The target is DNA distortion polypeptide 3, from Gammaproteobacteria.

Target sequence: MKYLVKEFINEKYSKAVNILKDNLKEHYHVFYGVRLSEILFPTSEYGTDAFFKEFELINSVILPLVIFDFIDRKPIMVIGFEEVPGIDSLIDSGMEVVFLDGLSDLLLVEKLMPLFD

Starting minibinder sequence: SELELIAADETLPPGYRKAARRFDIFLRVAPRAVDRLKREGSSLEDIGEVANAGVDETERYRAALPDVKRRGQ

This is the structural model for those sequences.
Amino acid sequence: MKYLVKEFINEKYSKAVNILKDNLKEHYHVFYGVRLSEILFPTSEYGTDAFFKEFELINSVILPLVIFDFIDRKPIMVIGFEEVPGIDSLIDSGMEVVFLDGLSDLLLVEKLMPLFD
Amino acid sequence: SELELIAADETLPPGYRKAARRFDIFLRVAPRAVDRLKREGSSLEDIGEVANAGVDETERYRAALPDVKRRGQ
């Protein structure tokens, strides 16, 4: 069996991750490519058809940037340079979703400023 | 820094305090971001985009400055 290493992250997201890592407060951590099912869980009863249907939906989505609060051990914000997949589910759960047009927006978006050190 | 003192001073207008806090954070973060992009060998275009954000942020802060009142009126 043969496997190839693929390019995981594009240049713009790579630059954004590094800038965020340099400037986020110590207890905030940024991750790229987190599956939505890693941070959300269906409210339907486990084992029901509704539960599995809801889980399949969130399990099919891969997120761009996610900021975690390591004191509370919870995600607090999702950030993307294009439309964020699963945005309806994220907003329904109370998650903050931020859209950026370019790298300079990392420094200009008001919602990010309280997270910087 | 002077901006930190402004942001913490409850005798100043809230809009000015907010603008000072925002500008204080920007002045700390922006040089780190520029240095990061330079170390990574980023294009002059990418470096310039981030560095040029300072023009707009400076003007945003200046626009938030309160008017000076004459004493004794």

All structures and outcomes are computed rather than measured, with each effect judged by comparing predicted interfaces.

The first variant changes binder phenylalanine 26 to aspartate, leucine 37 to alanine and glutamate 49 to arginine. Computed binding goes down sharply. In the starting design, Phe26 rests on target Leu107, Leu37 lies against target Lys15 and Ile19, and Glu49 hydrogen-bonds to target Ser104 and the backbone of Leu103 and Ser104. The variant has no reliable placement, plausibly because it gives up both nonpolar surface and a hydrogen-bond acceptor.

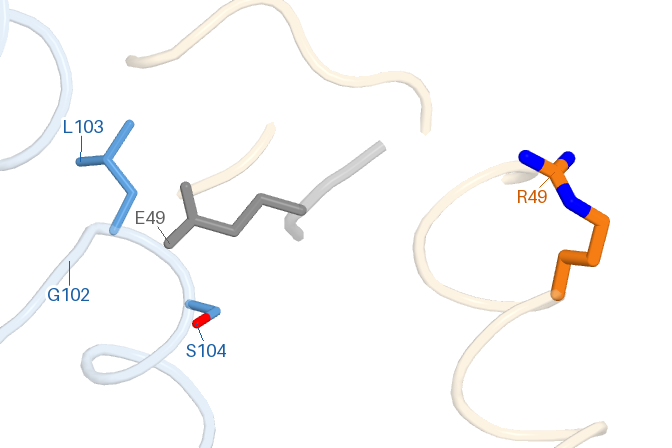
Glutamate 49 to arginine, overlaid on the earlier pose near target Gly102, Leu103 and Ser104, with the old side chain gray, the new one orange and target residues blue. Only one of the repeated predictions is pictured each time, with dashes for its possible hydrogen bonds; the text counts only contacts that most of the models share.

Again from the starting design, changing isoleucine 25 to leucine, phenylalanine 26 to tryptophan and arginine 36 to asparagine is predicted to weaken binding greatly. Binder Ile25 originally covers target Met113 and Phe116, while Arg36 forms a salt bridge with target Asp22. The new contacts are uncertain, but a short, neutral asparagine cannot supply that charge pair.

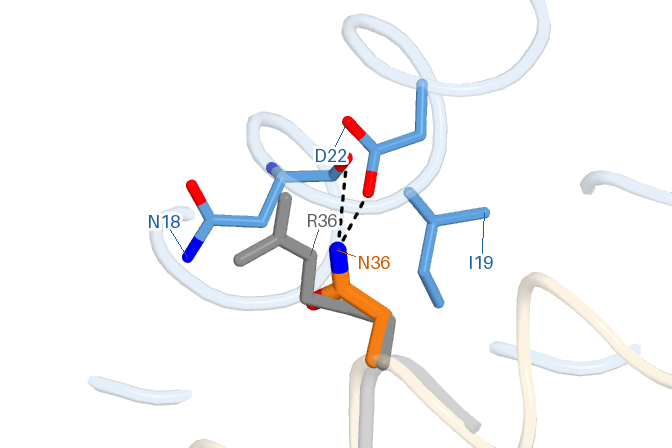
Arginine 36 to asparagine, beside target Asn18, Ile19 and Asp22.

With arginine 22 to glutamine, arginine 28 to leucine and glutamate 49 to glutamine, computed binding goes down. Binder Gln22 still meets target Met113 but lacks arginine's hydrogen bond to the target's Leu108 backbone. Gln49 only grazes target Ser104, losing all of glutamate's hydrogen bonds. Leu28 gains contact with target Asp117, which apparently does not offset these losses.

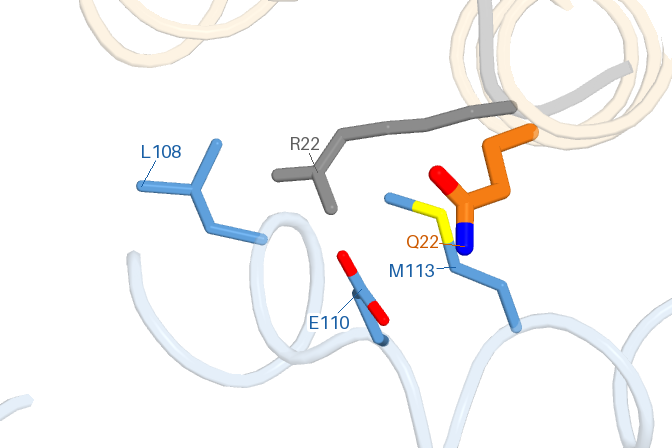
Arginine 22 to glutamine, with target Leu108, Glu110 and Met113.

The next variant takes arginine 22 to glutamate, phenylalanine 26 to tyrosine and glutamate 57 to aspartate. It is predicted to weaken binding. Binder Glu22 places a negative charge near target Glu110, and the shorter Asp57 scarcely reaches target Leu108, where Glu57 rested. Tyr26 keeps the contact with target Leu107, so repulsion and lost reach are the likelier causes.

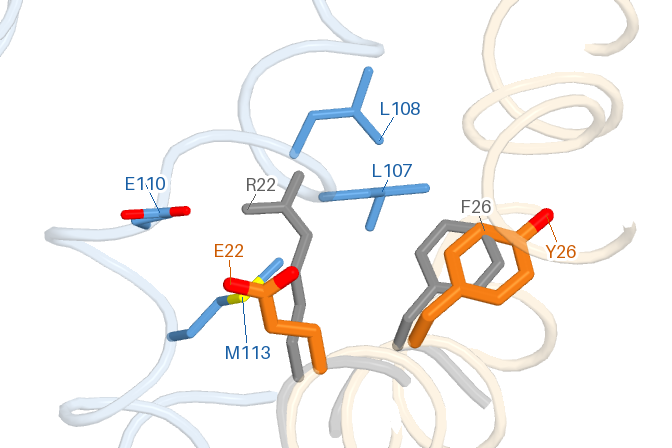
Arginine 22 to glutamate and phenylalanine 26 to tyrosine, near target Leu107, Leu108, Glu110 and Met113.

Changing phenylalanine 26 to isoleucine, arginine 36 to histidine and arginine 39 to lysine sends computed binding far down. Binder Ile26 touches target Leu107 and Met113, but His36 offers target Asp22 a hydrogen bond in place of a salt bridge, and Lys39 makes no lasting contact. Binder Glu49 also loses its bonds to the target backbone. These losses may outweigh a new salt bridge from binder Arg22 to target Glu110.

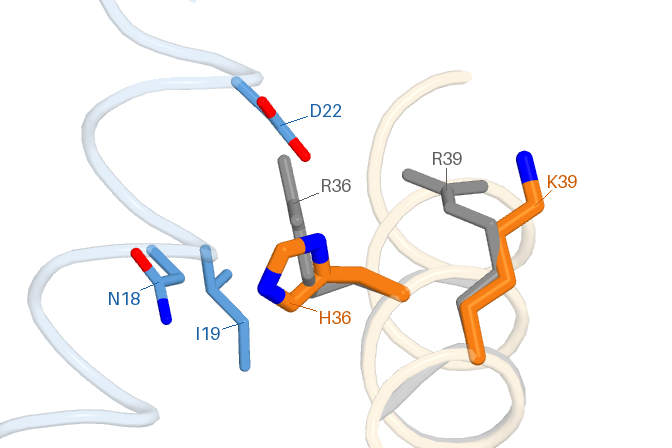
Arginine 36 to histidine and arginine 39 to lysine, with target Asn18, Ile19 and Asp22.

Changing glutamate 40 to aspartate, glycine 48 to leucine and alanine 51 to serine is predicted to strengthen binding. Binder Asp40 keeps the hydrogen bond to target Asn18, and positions 48 and 51 make no steady target contact before or after. Binder Asp46 newly settles against target Leu103. The contacts explain little, though replacing glycine may steady the third helix. All three substitutions carry forward in the best design so far.

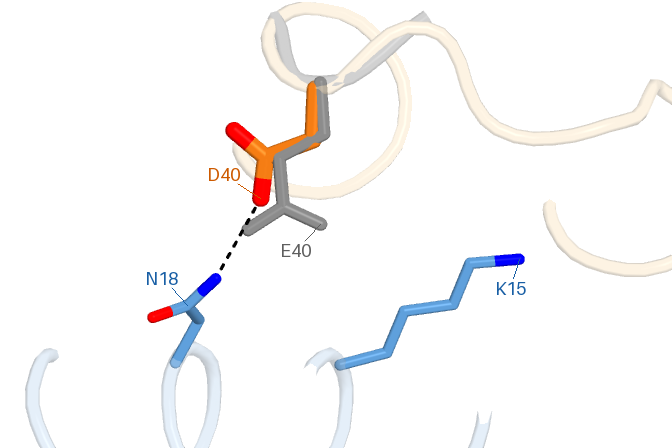
Glutamate 40 to aspartate, beside target Lys15 and Asn18.

On this background, a variant changes isoleucine 25 to lysine, valine 29 to asparagine and alanine 53 to asparagine. Computed binding falls steeply. Binder Ile25 and Val29 previously shared target Phe116, and Ala53 sat against target Leu108. No dependable complex emerges, probably because charged and polar groups are costly to bury against this nonpolar surface.

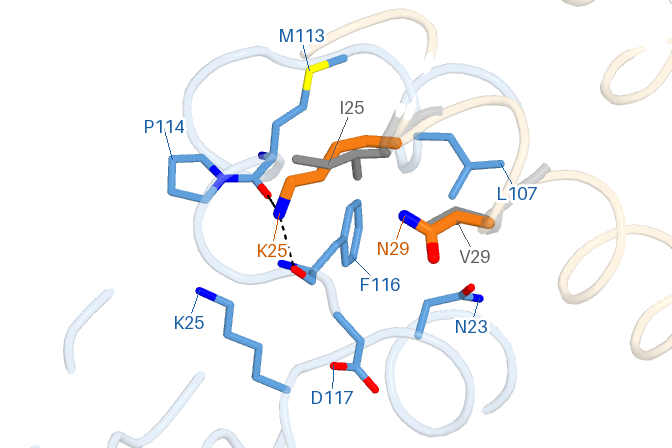
Isoleucine 25 to lysine and valine 29 to asparagine, near target Asn23, Leu107, Met113 and Phe116.

Together, lysine 18 to proline, arginine 32 to phenylalanine and arginine 39 to methionine are predicted to weaken binding severely. Binder Lys18 and Arg39 only brushed the target, whereas Arg32 hydrogen-bonded to target Asn23 and the backbone of Asp117. Phenylalanine cannot make those bonds, and proline may disturb the second helix. The binder's position is too uncertain to show either effect.

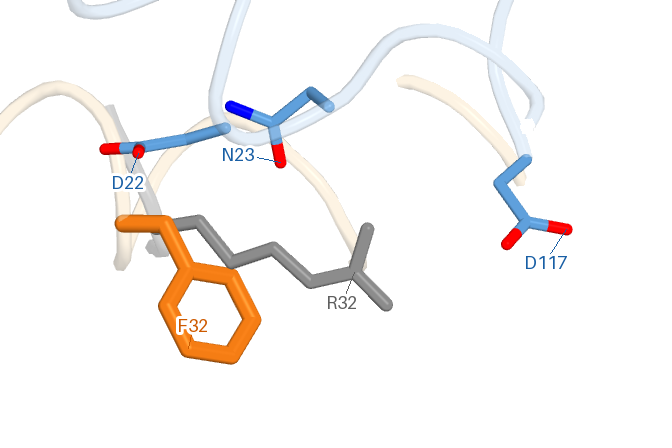
Arginine 32 to phenylalanine, with target Asp22, Asn23 and Asp117.

The next substitutions are arginine 28 to phenylalanine, arginine 32 to glutamate and aspartate 46 to tyrosine. Computed binding goes down a long way, and the bound arrangement is unresolved. Binder Glu32 would put an acid near target Asp22 and Asp117, where arginine donated hydrogen bonds. Tyr46 also cannot reproduce aspartate's salt bridge to target Lys15.

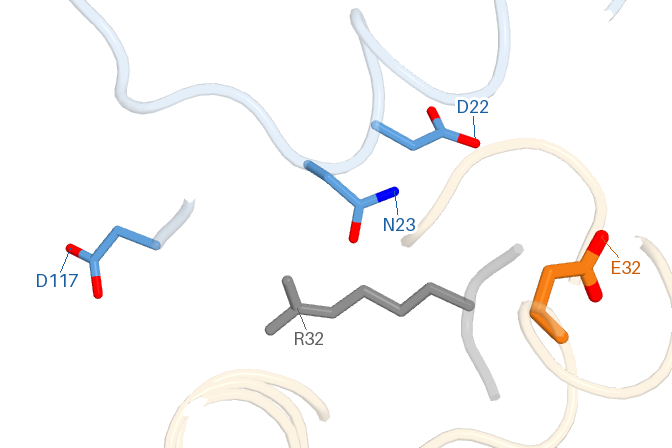
Arginine 32 to glutamate, near target Asp22, Asn23 and Asp117.

Taking arginine 22 to isoleucine, phenylalanine 26 to valine and arginine 32 to histidine is predicted to weaken binding greatly. The original side chains reached the target's Leu108 backbone, Leu107 and Asn23, respectively. Each replacement is shorter and may fall short of its partner, although there is no trustworthy pose to confirm this.

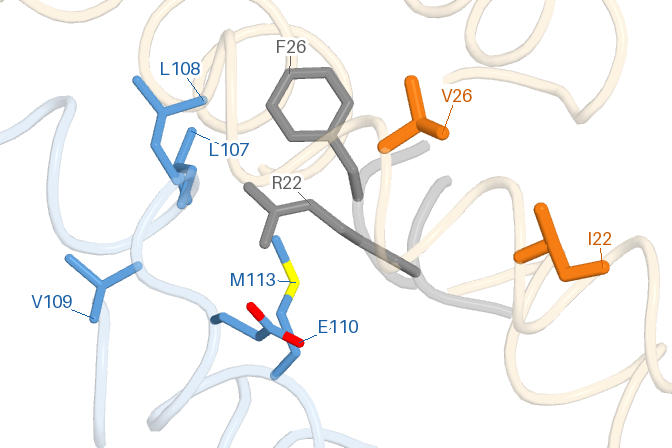
Arginine 22 to isoleucine and phenylalanine 26 to valine, overlaid on the earlier pose near target Leu107, Leu108, Glu110 and Met113.

With serine 43 to glycine, alanine 53 to valine and glutamate 57 to glycine, computed binding drops sharply. Binder Val53 adds target Ser104 and Leu107 to alanine's contact with Leu108, while neither glycine holds a contact. Binder Phe26 leaves target Leu107, and Arg22 loses its backbone hydrogen bond. Despite some gains elsewhere, the bulkier valine may displace its neighbors, and Gly57 may loosen the helix.

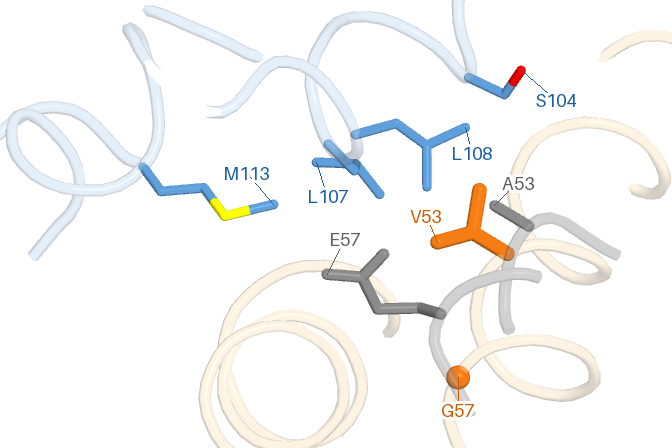
Alanine 53 to valine and glutamate 57 to glycine, with target Ser104, Leu107, Leu108 and Met113.

Another variant changes phenylalanine 26 to tryptophan, arginine 36 to lysine and alanine 53 to isoleucine. It is predicted to weaken binding by a wide margin and cannot be placed reliably. The larger Trp26 and Ile53 may crowd target Leu107 and Leu108, where their predecessors fitted. Lysine keeps the positive charge but may not match arginine's geometry at target Asp22.

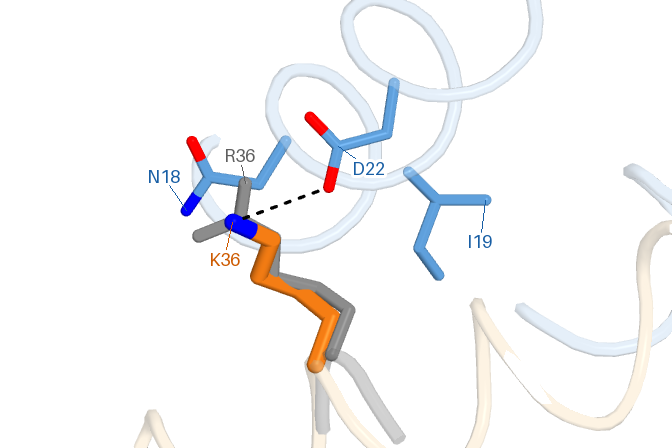
Arginine 36 to lysine, beside target Asn18, Ile19 and Asp22.

After leucine 12 to serine, phenylalanine 23 to lysine and proline 66 to alanine, computed binding goes down. None of these binder positions steadily touches the target in either form, so the effect is probably indirect, perhaps through poorer packing within the binder. Among mixed shifts elsewhere, binder Ala33 leaves target Leu107 and binder Asp46 approaches the like-charged target Glu11.

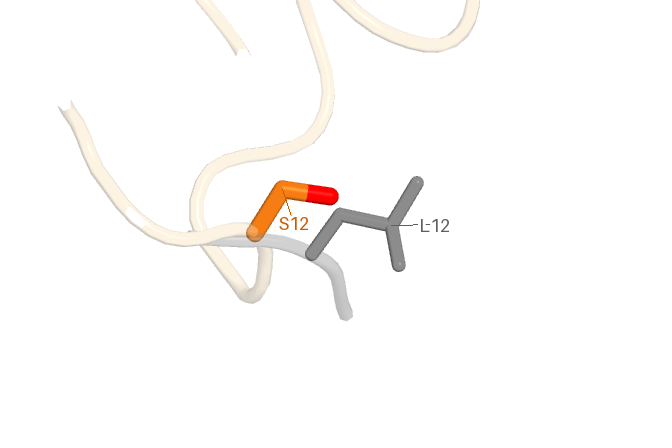
Leucine 12 to serine, with no target residue near enough to draw.

Changing serine 43 to glycine, glutamate 49 to leucine and valine 50 to phenylalanine is predicted to weaken binding greatly. Binder Glu49 had accepted backbone hydrogen bonds from target Leu103 and Ser104, at the start of a helix, which leucine's side chain cannot do. Phe50 may also be too large for valine's place against target Leu103. The new interface remains undefined.

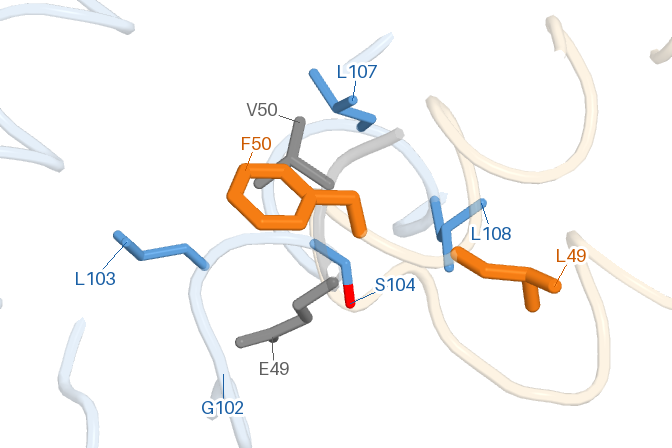
Glutamate 49 to leucine and valine 50 to phenylalanine, overlaid on the earlier pose near target Leu103, Ser104 and Leu107.

With arginine 28 to asparagine, alanine 30 to glycine and glutamate 49 to aspartate, computed binding goes far down. Binder Asp49 still hydrogen-bonds to target Ser104 but misses the backbone, suggesting that length matters as well as charge. Asn28 gives up a faint contact with target Asp117. Gly30 skims target Leu107 as alanine did, but could destabilize the second helix.

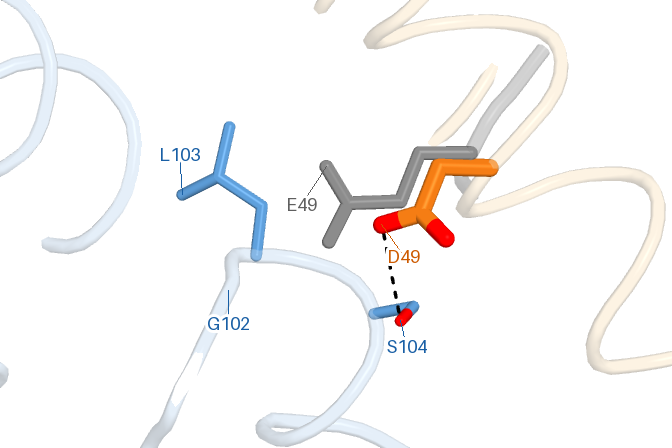
Glutamate 49 to aspartate, with target Gly102, Leu103 and Ser104.

The combination of alanine 30 to glutamate, glutamate 49 to lysine and glutamate 57 to glutamine is predicted to weaken binding severely. No credible pose results. Binder Lys49 cannot accept the hydrogen bonds from target Leu103 and Ser104, and Glu30 would bring a charge toward nonpolar target Leu107. Any separate effect of Gln57 is hidden.

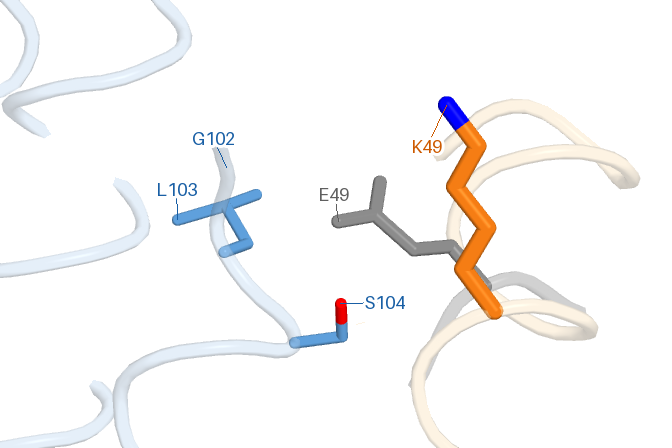
Glutamate 49 to lysine, near target Gly102, Leu103 and Ser104.

With phenylalanine 26 to leucine and glycine 54 to alanine, computed binding goes up. Binder Leu26 only lightly touches target Leu107 and Met113, and Ala54 just reaches Leu107. Binder Arg22 trades its backbone hydrogen bond for a salt bridge to target Glu110, and Val50 gains target Ser104, while binder Ala33 and Asp46 lose some packing. Alanine may firm the helix as leucine eases the fit, but neither is tested alone. Both enter the best design so far.

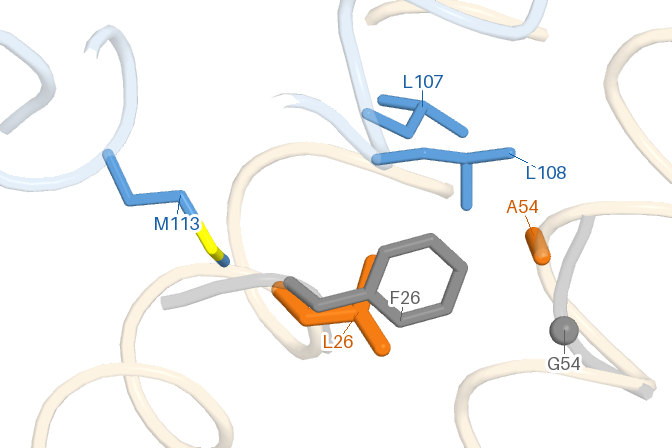
Phenylalanine 26 to leucine and glycine 54 to alanine, with target Leu107, Leu108 and Met113.

From there, changing glutamate 57 to glutamine, aspartate 67 to glutamate and valine 68 to alanine is predicted to strengthen binding. Binder Gln57 lies against target Leu108 as glutamate did, suggesting that this contact needs no charge. Positions 67 and 68 still make no steady contact, but binder Tyr61 now meets target Met113. Which substitution helps is unclear, and all three are kept.

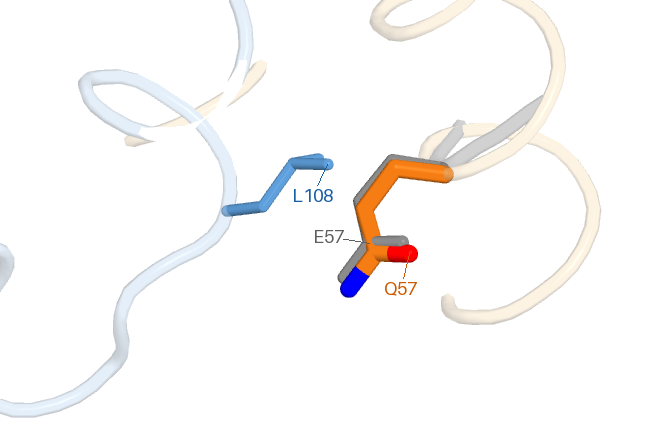
Glutamate 57 to glutamine, beside target Leu108.

This variant is the best overall, with predicted binding far stronger than that of the starting design.

Final sequence: SELELIAADETLPPGYRKAARRFDILLRVAPRAVDRLKRDGSSLEDILEVSNAAVDQTERYRAALPEAKRRGQ

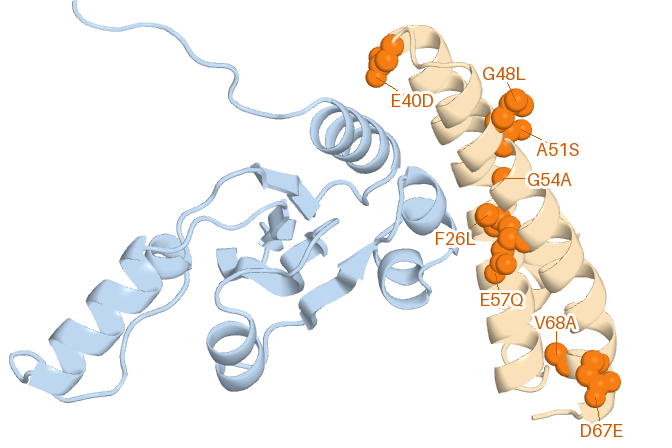
The final complex, with the target pale blue, the binder pale orange and side chains that differ from the start as orange spheres.

The predictions favor a nonpolar binder face edged with polar anchors, though every substitution was assessed alongside others. Binder Ile25 and Val29 cover the target's Leu107, Met113 and Phe116 patch, joined by binder Val50 and Tyr61, while binder Ala33 and Leu37 cover target Ile19. Long, positive side chains are favored on the second helix: Arg22 for target Glu110, Arg32 for target Asn23 and the Asp117 backbone, and Arg36 for target Asp22. Acids suit binder position 40 at target Asn18, position 46 at target Lys15 and position 49 at target Ser104, where every variant lacking glutamate fares worse. Position 57 appears to need the reach of glutamine or glutamate to meet target Leu108.

The predictions disfavor reversing the anchors' charges, shortening the three arginines or Glu49, putting polar groups at binder positions 25 and 29, adding bulk at 26, 50 or 53, and introducing glycine or proline into the contacting helices.